# Interface variants of a minibinder against a peptidase M56 domain-containing protein

Target, a peptidase M56 domain-containing protein from Flavobacteriia (possibly a single domain): MWIIQTSLLKKYRGMTLFPLLLVSHEADVHDEVFINHERIHAAQQKELLIIFFYLWYVINYLLLRTKYDHHQAYRNIVFEREAYAMERNLNYLTDRKWWSFLKFYHGAS

Starting minibinder, 89 residues: SEKALAELKKAIDELAPDADPNDPDAMFLVEPFKNIYEILKQVKNPEAAKQVANTIKALVYLVLSVKDKSLRKEVIKVLLGILGTPKNQ

Backbone model:
Amino acid sequence: MWIIQTSLLKKYRGMTLFPLLLVSHEADVHDEVFINHERIHAAQQKELLIIFFYLWYVINYLLLRTKYDHHQAYRNIVFEREAYAMERNLNYLTDRKWWSFLKFYHGAS
Amino acid sequence: SEKALAELKKAIDELAPDADPNDPDAMFLVEPFKNIYEILKQVKNPEAAKQVANTIKALVYLVLSVKDKSLRKEVIKVLLGILGTPKNQ
């Protein structure tokens, strides 16, 4: 995973594009929780051969939009539920098993 | 990686003319793909640049396959939300 700082992201704090992580501000390169959140997305992308991650993400979002507004739909996408739930556990990826995102379909919003 | 970047640029250029020029939201939604292309031109690792270029090319063609303009805008917004964390969240 390669971290690249760039000013071209405009309104985005960062972007995970396996095997790259693009970061807008040098200070965020050192924000451990932010970096871990994006590293969780990199693991999800890798195990889903990248393109299936995006297809699953879009489909999950569109199904949630039948019931929820934009913000609630985003926060309940299974990949985002895993990332937000585990971002503060900096050792999470050391022990993360394949398909761990599947455990995050359940729970309160 | 020079070939993958050229193919990505072609896909982005196909997306830009399909944007409604009278809809500023449509033009705004294309700009992040153009910016990713410019970033990839500067990436020193050619295999990483090729992998990302192929990923973004595939996403742009997915977007192009959505013919309904309103739905296409929603798919682009979702993809951009996946790719990036907004600065003020």

The target site comprised a hydrophobic strand surface (W2, M15, L17, L20, L22), a basic loop (K10 to R13) and a tyrosine-rich helical face (Y54, Y57, V58, Y61). The binder met it with helices 2 to 4 and a C-terminal loop. All structures and outcomes here are computed predictions, plausible but not verified by measurement.

Mutations were always in the binder, and each variant was compared with its parent, the best design up to that point.

## 1. I39→H and V52→L

In the start, binder I39 lay against target T6, L8, L9 and L22, and binder V52 against target L17 and L20. On a first assessment, I39→H with V52→L was predicted to hurt binding severely. The variant could not be placed reliably, so its contacts were unknown. Polar histidine may have suited this hydrophobic patch poorly, or the larger leucine may have crowded it.

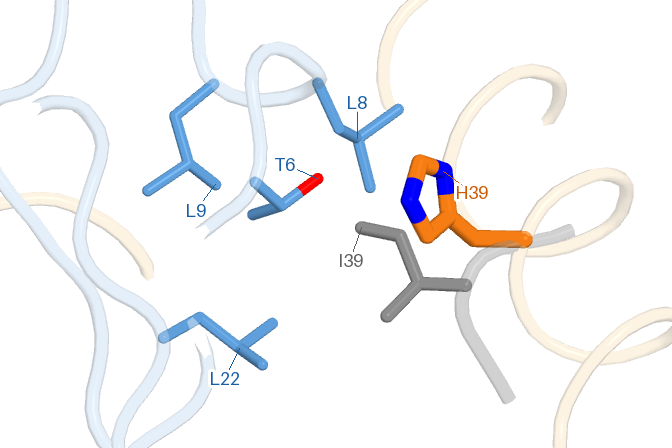
Binder I39→H beside target T6, L8, L9 and L22, with the old side chain gray, the new one orange and target residues blue. In every panel, a dashed line is a polar contact in that particular model; the description keeps to bonds found in a majority of the models.

## 2. T55→W and I82→F

Binder T55, in helix 3, contacted target I50 and Y54, while I82, in helix 4, met target F53, Y54 and Y57. The predicted effect on affinity was strongly detrimental. F82 additionally reached target H41 and Q45, but W55 lost target Y54, and binder Q51 lost target I50. Two added rings were perhaps too bulky for this region.

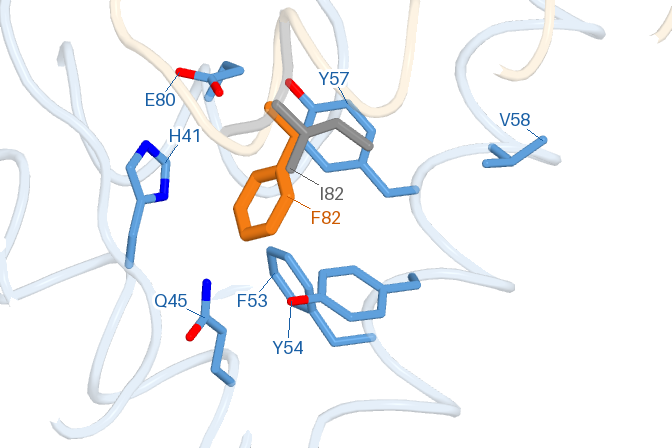
Binder I82→F with target H41, Q45, F53, Y54 and Y57.

## 3. N45→M and T55→F

Binder loop residue N45 rested on target W2, and T55 on target I50 and Y54. The variant was predicted to bind more loosely than the parent. M45 added target I4 and F55 added target I51, but binder Q51 and L79 lost target I50 and Y54, respectively. The larger side chains may have displaced neighbouring packing.

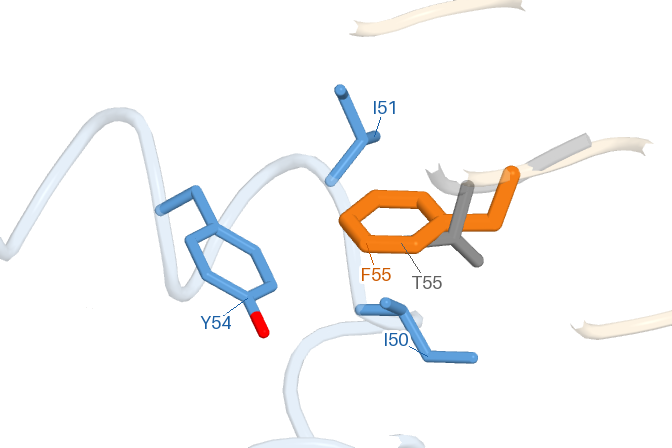
Binder T55→F with target I50, I51 and Y54.

## 4. L79→S and I82→Q

On binder helix 4, L79 touched target Y54 and V58, and I82 touched target F53, Y54 and Y57. The prediction classed this pair as affinity-reducing. S79 only grazed target V58, and Q82 only skimmed the three rings, although binder L80 gained target Y12. Polar side chains probably covered this hydrophobic face less well.

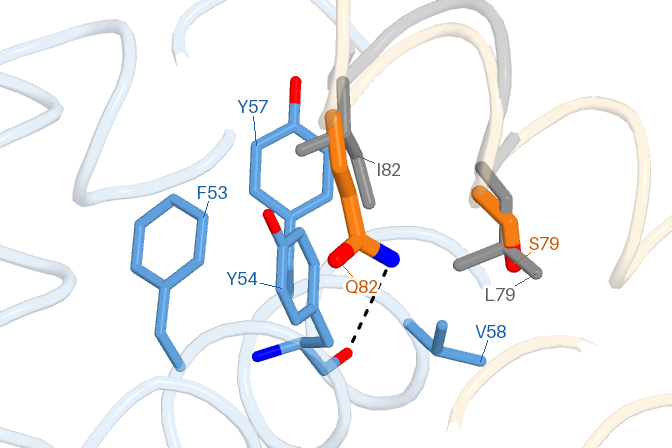
Binder I82→Q and L79→S with target F53, Y54, Y57 and V58.

## 5. G84→V

G84, in the binder's terminal loop, had marginal contact with target Y12, G14 and M15. The model indicated that G84→V left interface strength about unchanged, and the parent was retained. Valine settled against target Y12 and M15, but binder T85 lost its backbone hydrogen bond to target R13, possibly cancelling the gain.

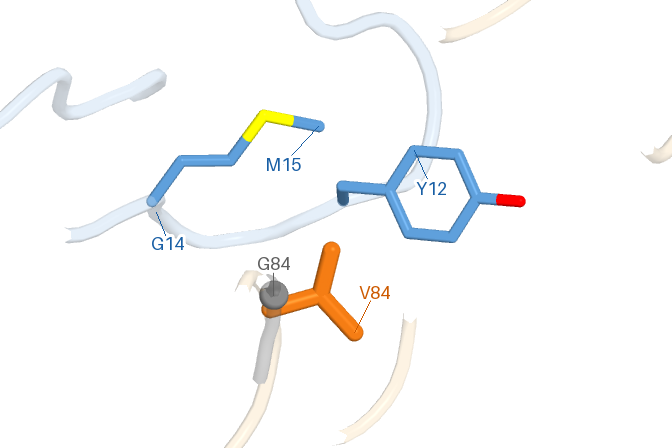
Binder G84→V with target Y12, G14 and M15.

## 6. T85→L

Binder T85 made backbone hydrogen bonds with target R13 and G14, touched target F34 and hydrogen-bonded to target E38. With T85→L, the design was predicted to bind far better, and it became the parent. Leucine exchanged those contacts for packing against target Y12. Binder E31 gained a salt bridge to target K11, while binder L79 lost target Y54 and V58. Such scattered changes suggested that the benefit involved a resettling of the wider interface.

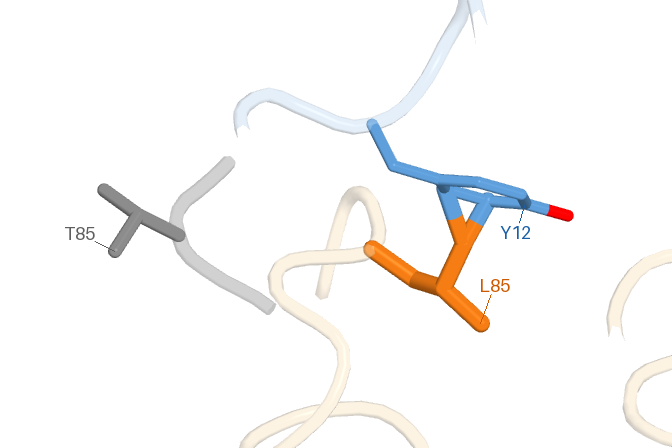
Binder T85→L beside target Y12, with the old binder laid onto the new pose.

## 7. L83→W and K87→M

In this parent, binder L83 contacted target M15, and K87 brushed target Y74. The two mutations appeared to hurt predicted binding. W83 added target L17 and Y54, hydrogen-bonding to the latter, whereas M87 had no stable partner. The salt bridge from binder E31 to target K11 disappeared, so accommodating tryptophan may have cost more elsewhere than it supplied locally.

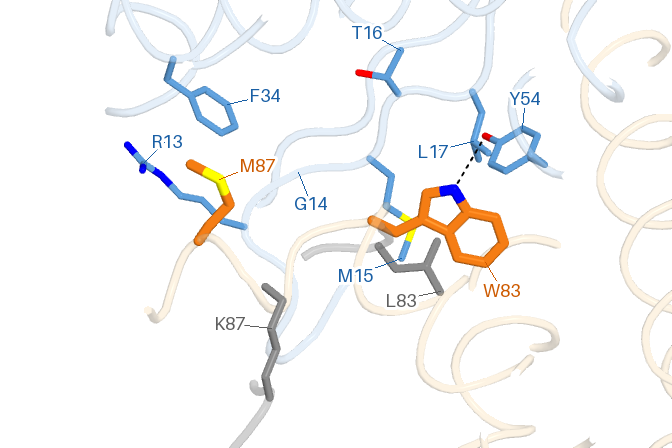
Binder L83→W and K87→M with target R13, M15, L17 and Y54.

## 8. V78→A and I82→A

Binder V78 lay against target Y57, V58 and Y61, and I82 against target Y54 and Y57. The expected effect on affinity was beneficial, and both alanines were carried forward. A78 kept target V58 and Y61, while A82 kept both of its tyrosine contacts and gained a hydrogen bond from its backbone to target Y57. Binder K77 and L79 gained target Y61 and V58, respectively. Smaller nonpolar side chains plausibly let helix 4 sit closer, although neither mutation was tested alone.

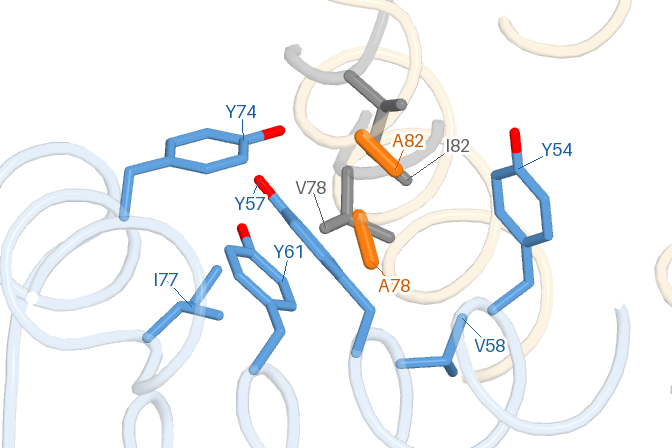
Binder V78→A and I82→A with target Y54, Y57, V58 and Y61.

## 9. T55→N and G81→E

Binder T55 touched target I50 and Y54, and the backbone of G81 hydrogen-bonded to target Y57. The resulting design was modelled as a much looser binder than the parent. E81 kept that bond and reached target H70 and Y74, but N55 lost target Y54, and binder N35 lost its hold on target L8. Removing threonine's methyl group or adding a charged side chain at 81 could have been responsible.

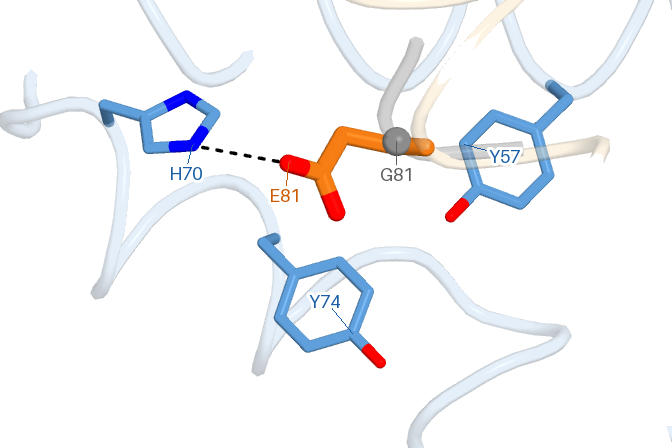
Binder G81→E with target Y57, H70 and Y74.

## 10. K77→F and Q89→A

Binder K77 leaned on target Y61, near the like charge of target R65, and Q89 grazed target H71. This variant was computed to be affinity-reducing. F77 made only glancing contact with target Y61, and A89 made none that persisted. Lysine's flexible chain may have offered packing worth more than any relief of charge repulsion.

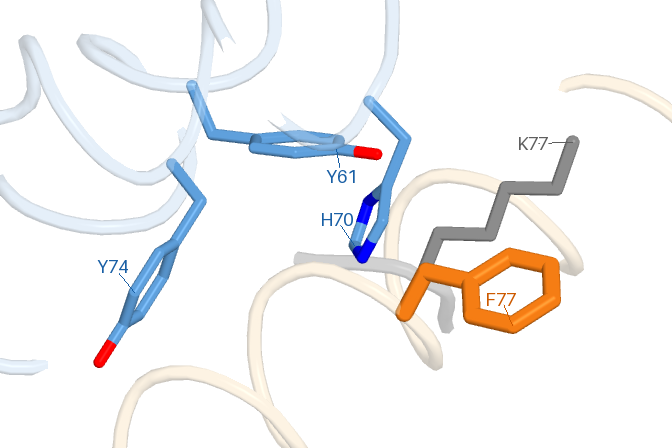
Binder K77→F with target Y61, H70 and Y74.

## 11. P86→H and K87→Y

Both binder loop residues were lightly engaged, P86 with target K11 and K87 with target H71, E80 and Y84. According to the model, the mutations weakened the interface. H86 met target Y74, Y87 found no lasting partner, and binder L83 lost target M15. Losing proline's rigidity or lysine's charge may have unsettled the loop.

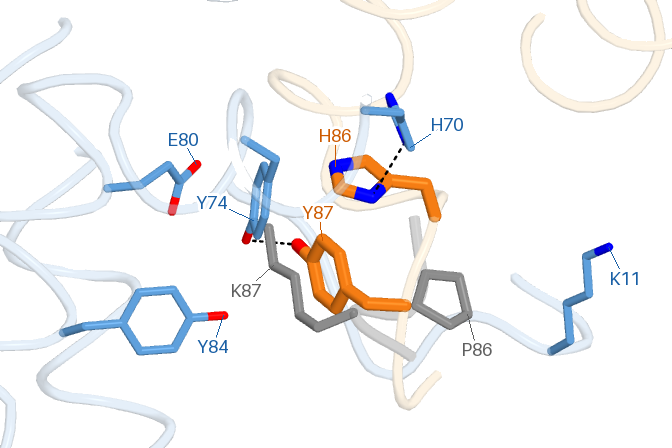
Binder K87→Y and P86→H with target K11, H70, Y74, E80 and Y84.

## 12. A48→M and T55→I

Along binder helix 3, A48 contacted target P19 and L20, and T55 contacted target I50 and Y54. With these mutations, predicted binding ended up worse. M48 extended to target W2, but I55 lost target Y54, and binder Q51 lost target P19. The added hydrophobic bulk possibly disturbed the seating of the helix.

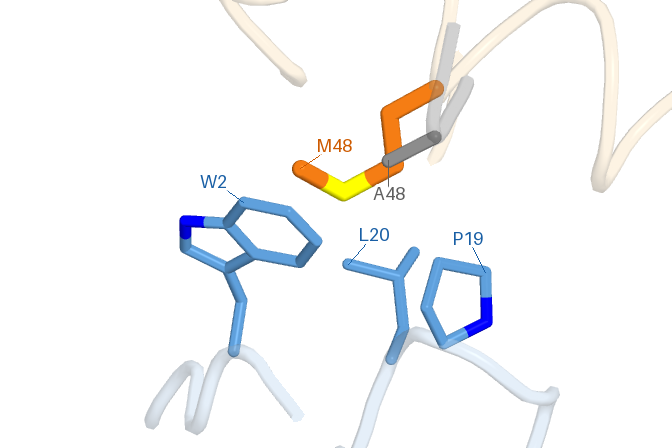
Binder A48→M with target W2, P19 and L20.

## 13. V75→M and G81→M

Binder V75 touched target V58, and the G81 backbone hydrogen-bonded to target Y57. The two methionines seemed to hurt modelled binding. M75 retained target V58, while M81 spread across target Y57, Y61, H70 and Y74 but lost the hydrogen bond. A long side chain at 81 may have hindered the close approach of helix 4.

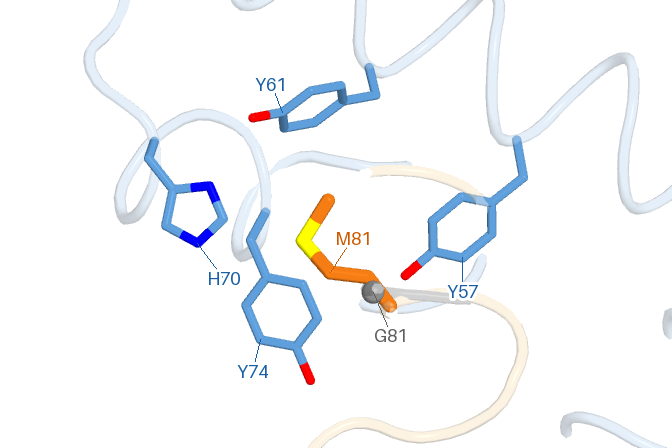
Binder G81→M with target Y57, Y61, H70 and Y74.

## 14. L85→T

Binder L85, which rested on target Y12, reverted to threonine. Essentially no effect on affinity was expected, and the parent was kept. T85 recovered its hydrogen bonds to target R13, G14 and E38, while the salt bridge from binder E31 to target K11 was lost. Leucine's earlier advantage thus appeared to depend on context, fading once binder positions 78 and 82 were alanines.

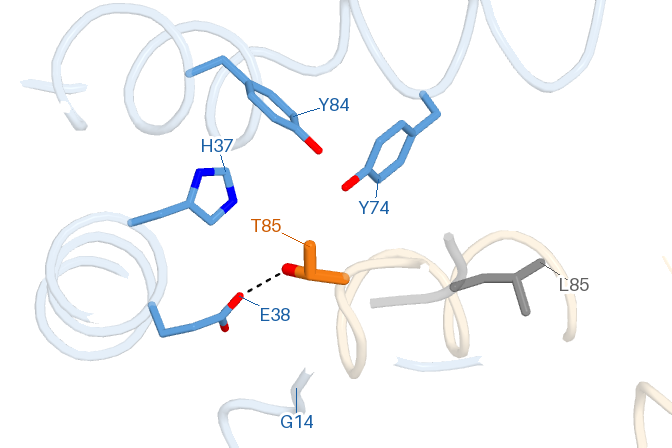
Binder L85→T near target G14, H37 and E38, with the old binder laid onto the new pose.

## 15. L59→V and L62→N

On binder helix 3, L59 contacted target Y54 and L62 contacted target L55. The variant was predicted to bind far more loosely than the parent. V59 still reached target Y54, but N62 made no consistent contact. Both replacements offer less hydrophobic surface and favor helices less than leucine, which may explain the loss.

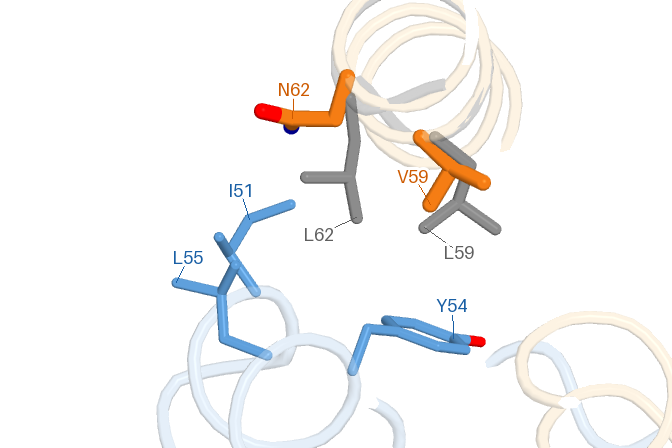
Binder L59→V and L62→N with target I51, Y54 and L55.

## 16. N35→D

N35, in binder helix 2, touched target L8 and hydrogen-bonded to its backbone. The prediction classed N35→D as affinity-neutral, and it was not adopted. Aspartate instead formed a salt bridge with target K10, while binder K87 gained hydrogen bonds to the backbone of target K10 and K11. One polar arrangement apparently replaced another of similar value.

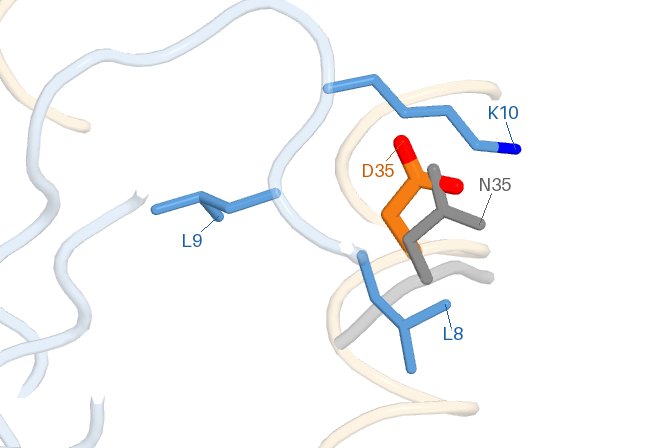
Binder N35→D with target L8, L9 and K10.

## 17. P32→T and L85→T

Binder P32, in helix 2, and L85 both lay against target Y12. In the model, this pair strengthened the interface, and the variant became the parent. T32 only brushed target Y12 and M15, while T85 hydrogen-bonded to target R13, G14 and E38. Binder F28 and L80 now engaged target Y12, and binder K87 bonded to the backbone of target K10. Because L85→T alone had been neutral in the same parent, the gain probably required P32→T, perhaps because removing proline let the surrounding backbone adjust.

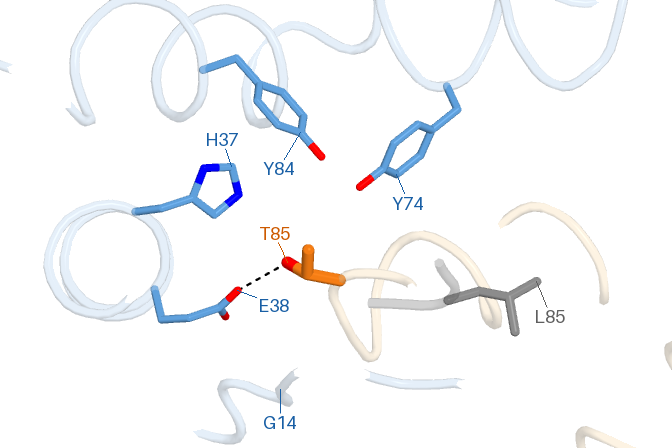
Binder L85→T near target G14, H37, E38, Y74 and Y84, with the old binder laid onto the new pose.

## 18. F28→D

Binder F28 lay against target K11 and Y12. With F28→D, the design was predicted to bind about as well as before, and the parent was retained. Aspartate formed a salt bridge with target K11, which likely compensated for the lost aromatic packing.

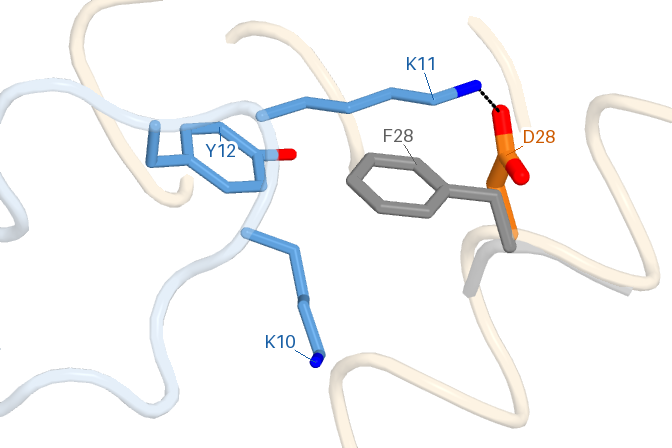
Binder F28→D with target K10, K11 and Y12.

## 19. N45→F

Binder N45 contacted target W2. N45→F appeared neutral for predicted binding and was not carried forward. Phenylalanine met the same tryptophan, and binder V43 gained target I4. The contacts did not explain why this brought no benefit.

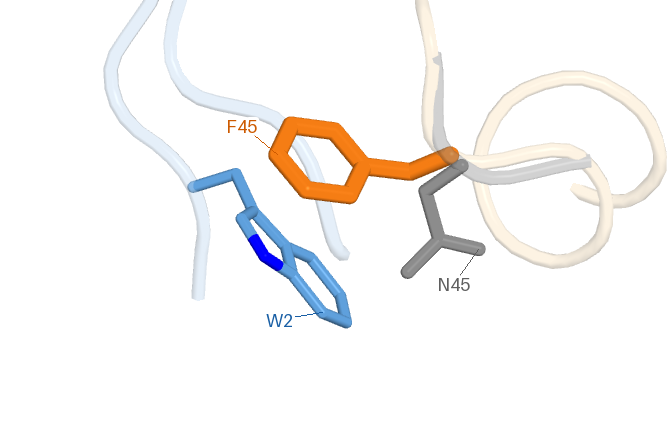
Binder N45→F with target W2.

## Final design and interface preferences

The best design was variant 17, which differed from the start by P32→T, V78→A and I82→A. It was predicted to bind far better than the start, with a confidently modelled interface.

Final sequence: SEKALAELKKAIDELAPDADPNDPDAMFLVETFKNIYEILKQVKNPEAAKQVANTIKALVYLVLSVKDKSLRKEVIKALLGALGTPKNQ

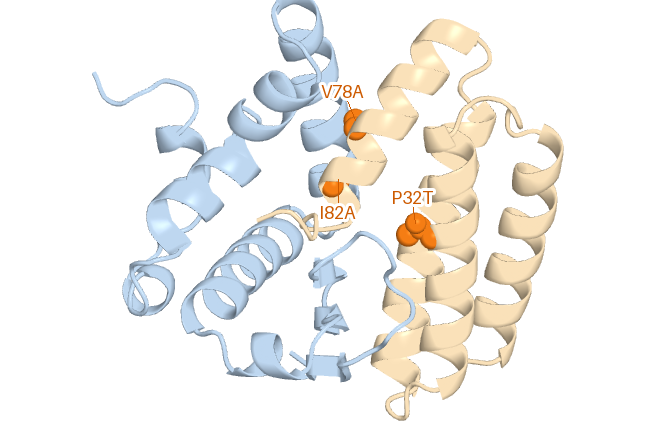
The final complex, with the target pale blue, the binder pale orange and side chains that differ from the start shown as orange spheres.

The predictions favor a hydrophobic centre, with binder I36, I39, V52 and I56 covering the target's strands and binder L59 and L79 meeting target Y54 and V58. They favor small residues facing the target's helical tyrosines, namely alanine at binder positions 78 and 82 and glycine at 81. Threonine appears safest at binder position 55, since every variant replacing it fared worse, although each carried a second mutation.

Near the target's basic loop, the predictions favor binder T32 together with T85, whose hydrogen bonds joined those of K87 in anchoring the terminal loop. Binder positions 28 and 35 tolerated aspartate, and 45 tolerated phenylalanine, without predicted gain.

The paired mutations argue against polar replacements at binder positions 39, 62, 79 and 82, and against added bulk at 48, 55 and 81 to 83. Larger side chains often reached more target residues in variants whose predicted binding fell, so this target appears to reward a close fit more than a long reach.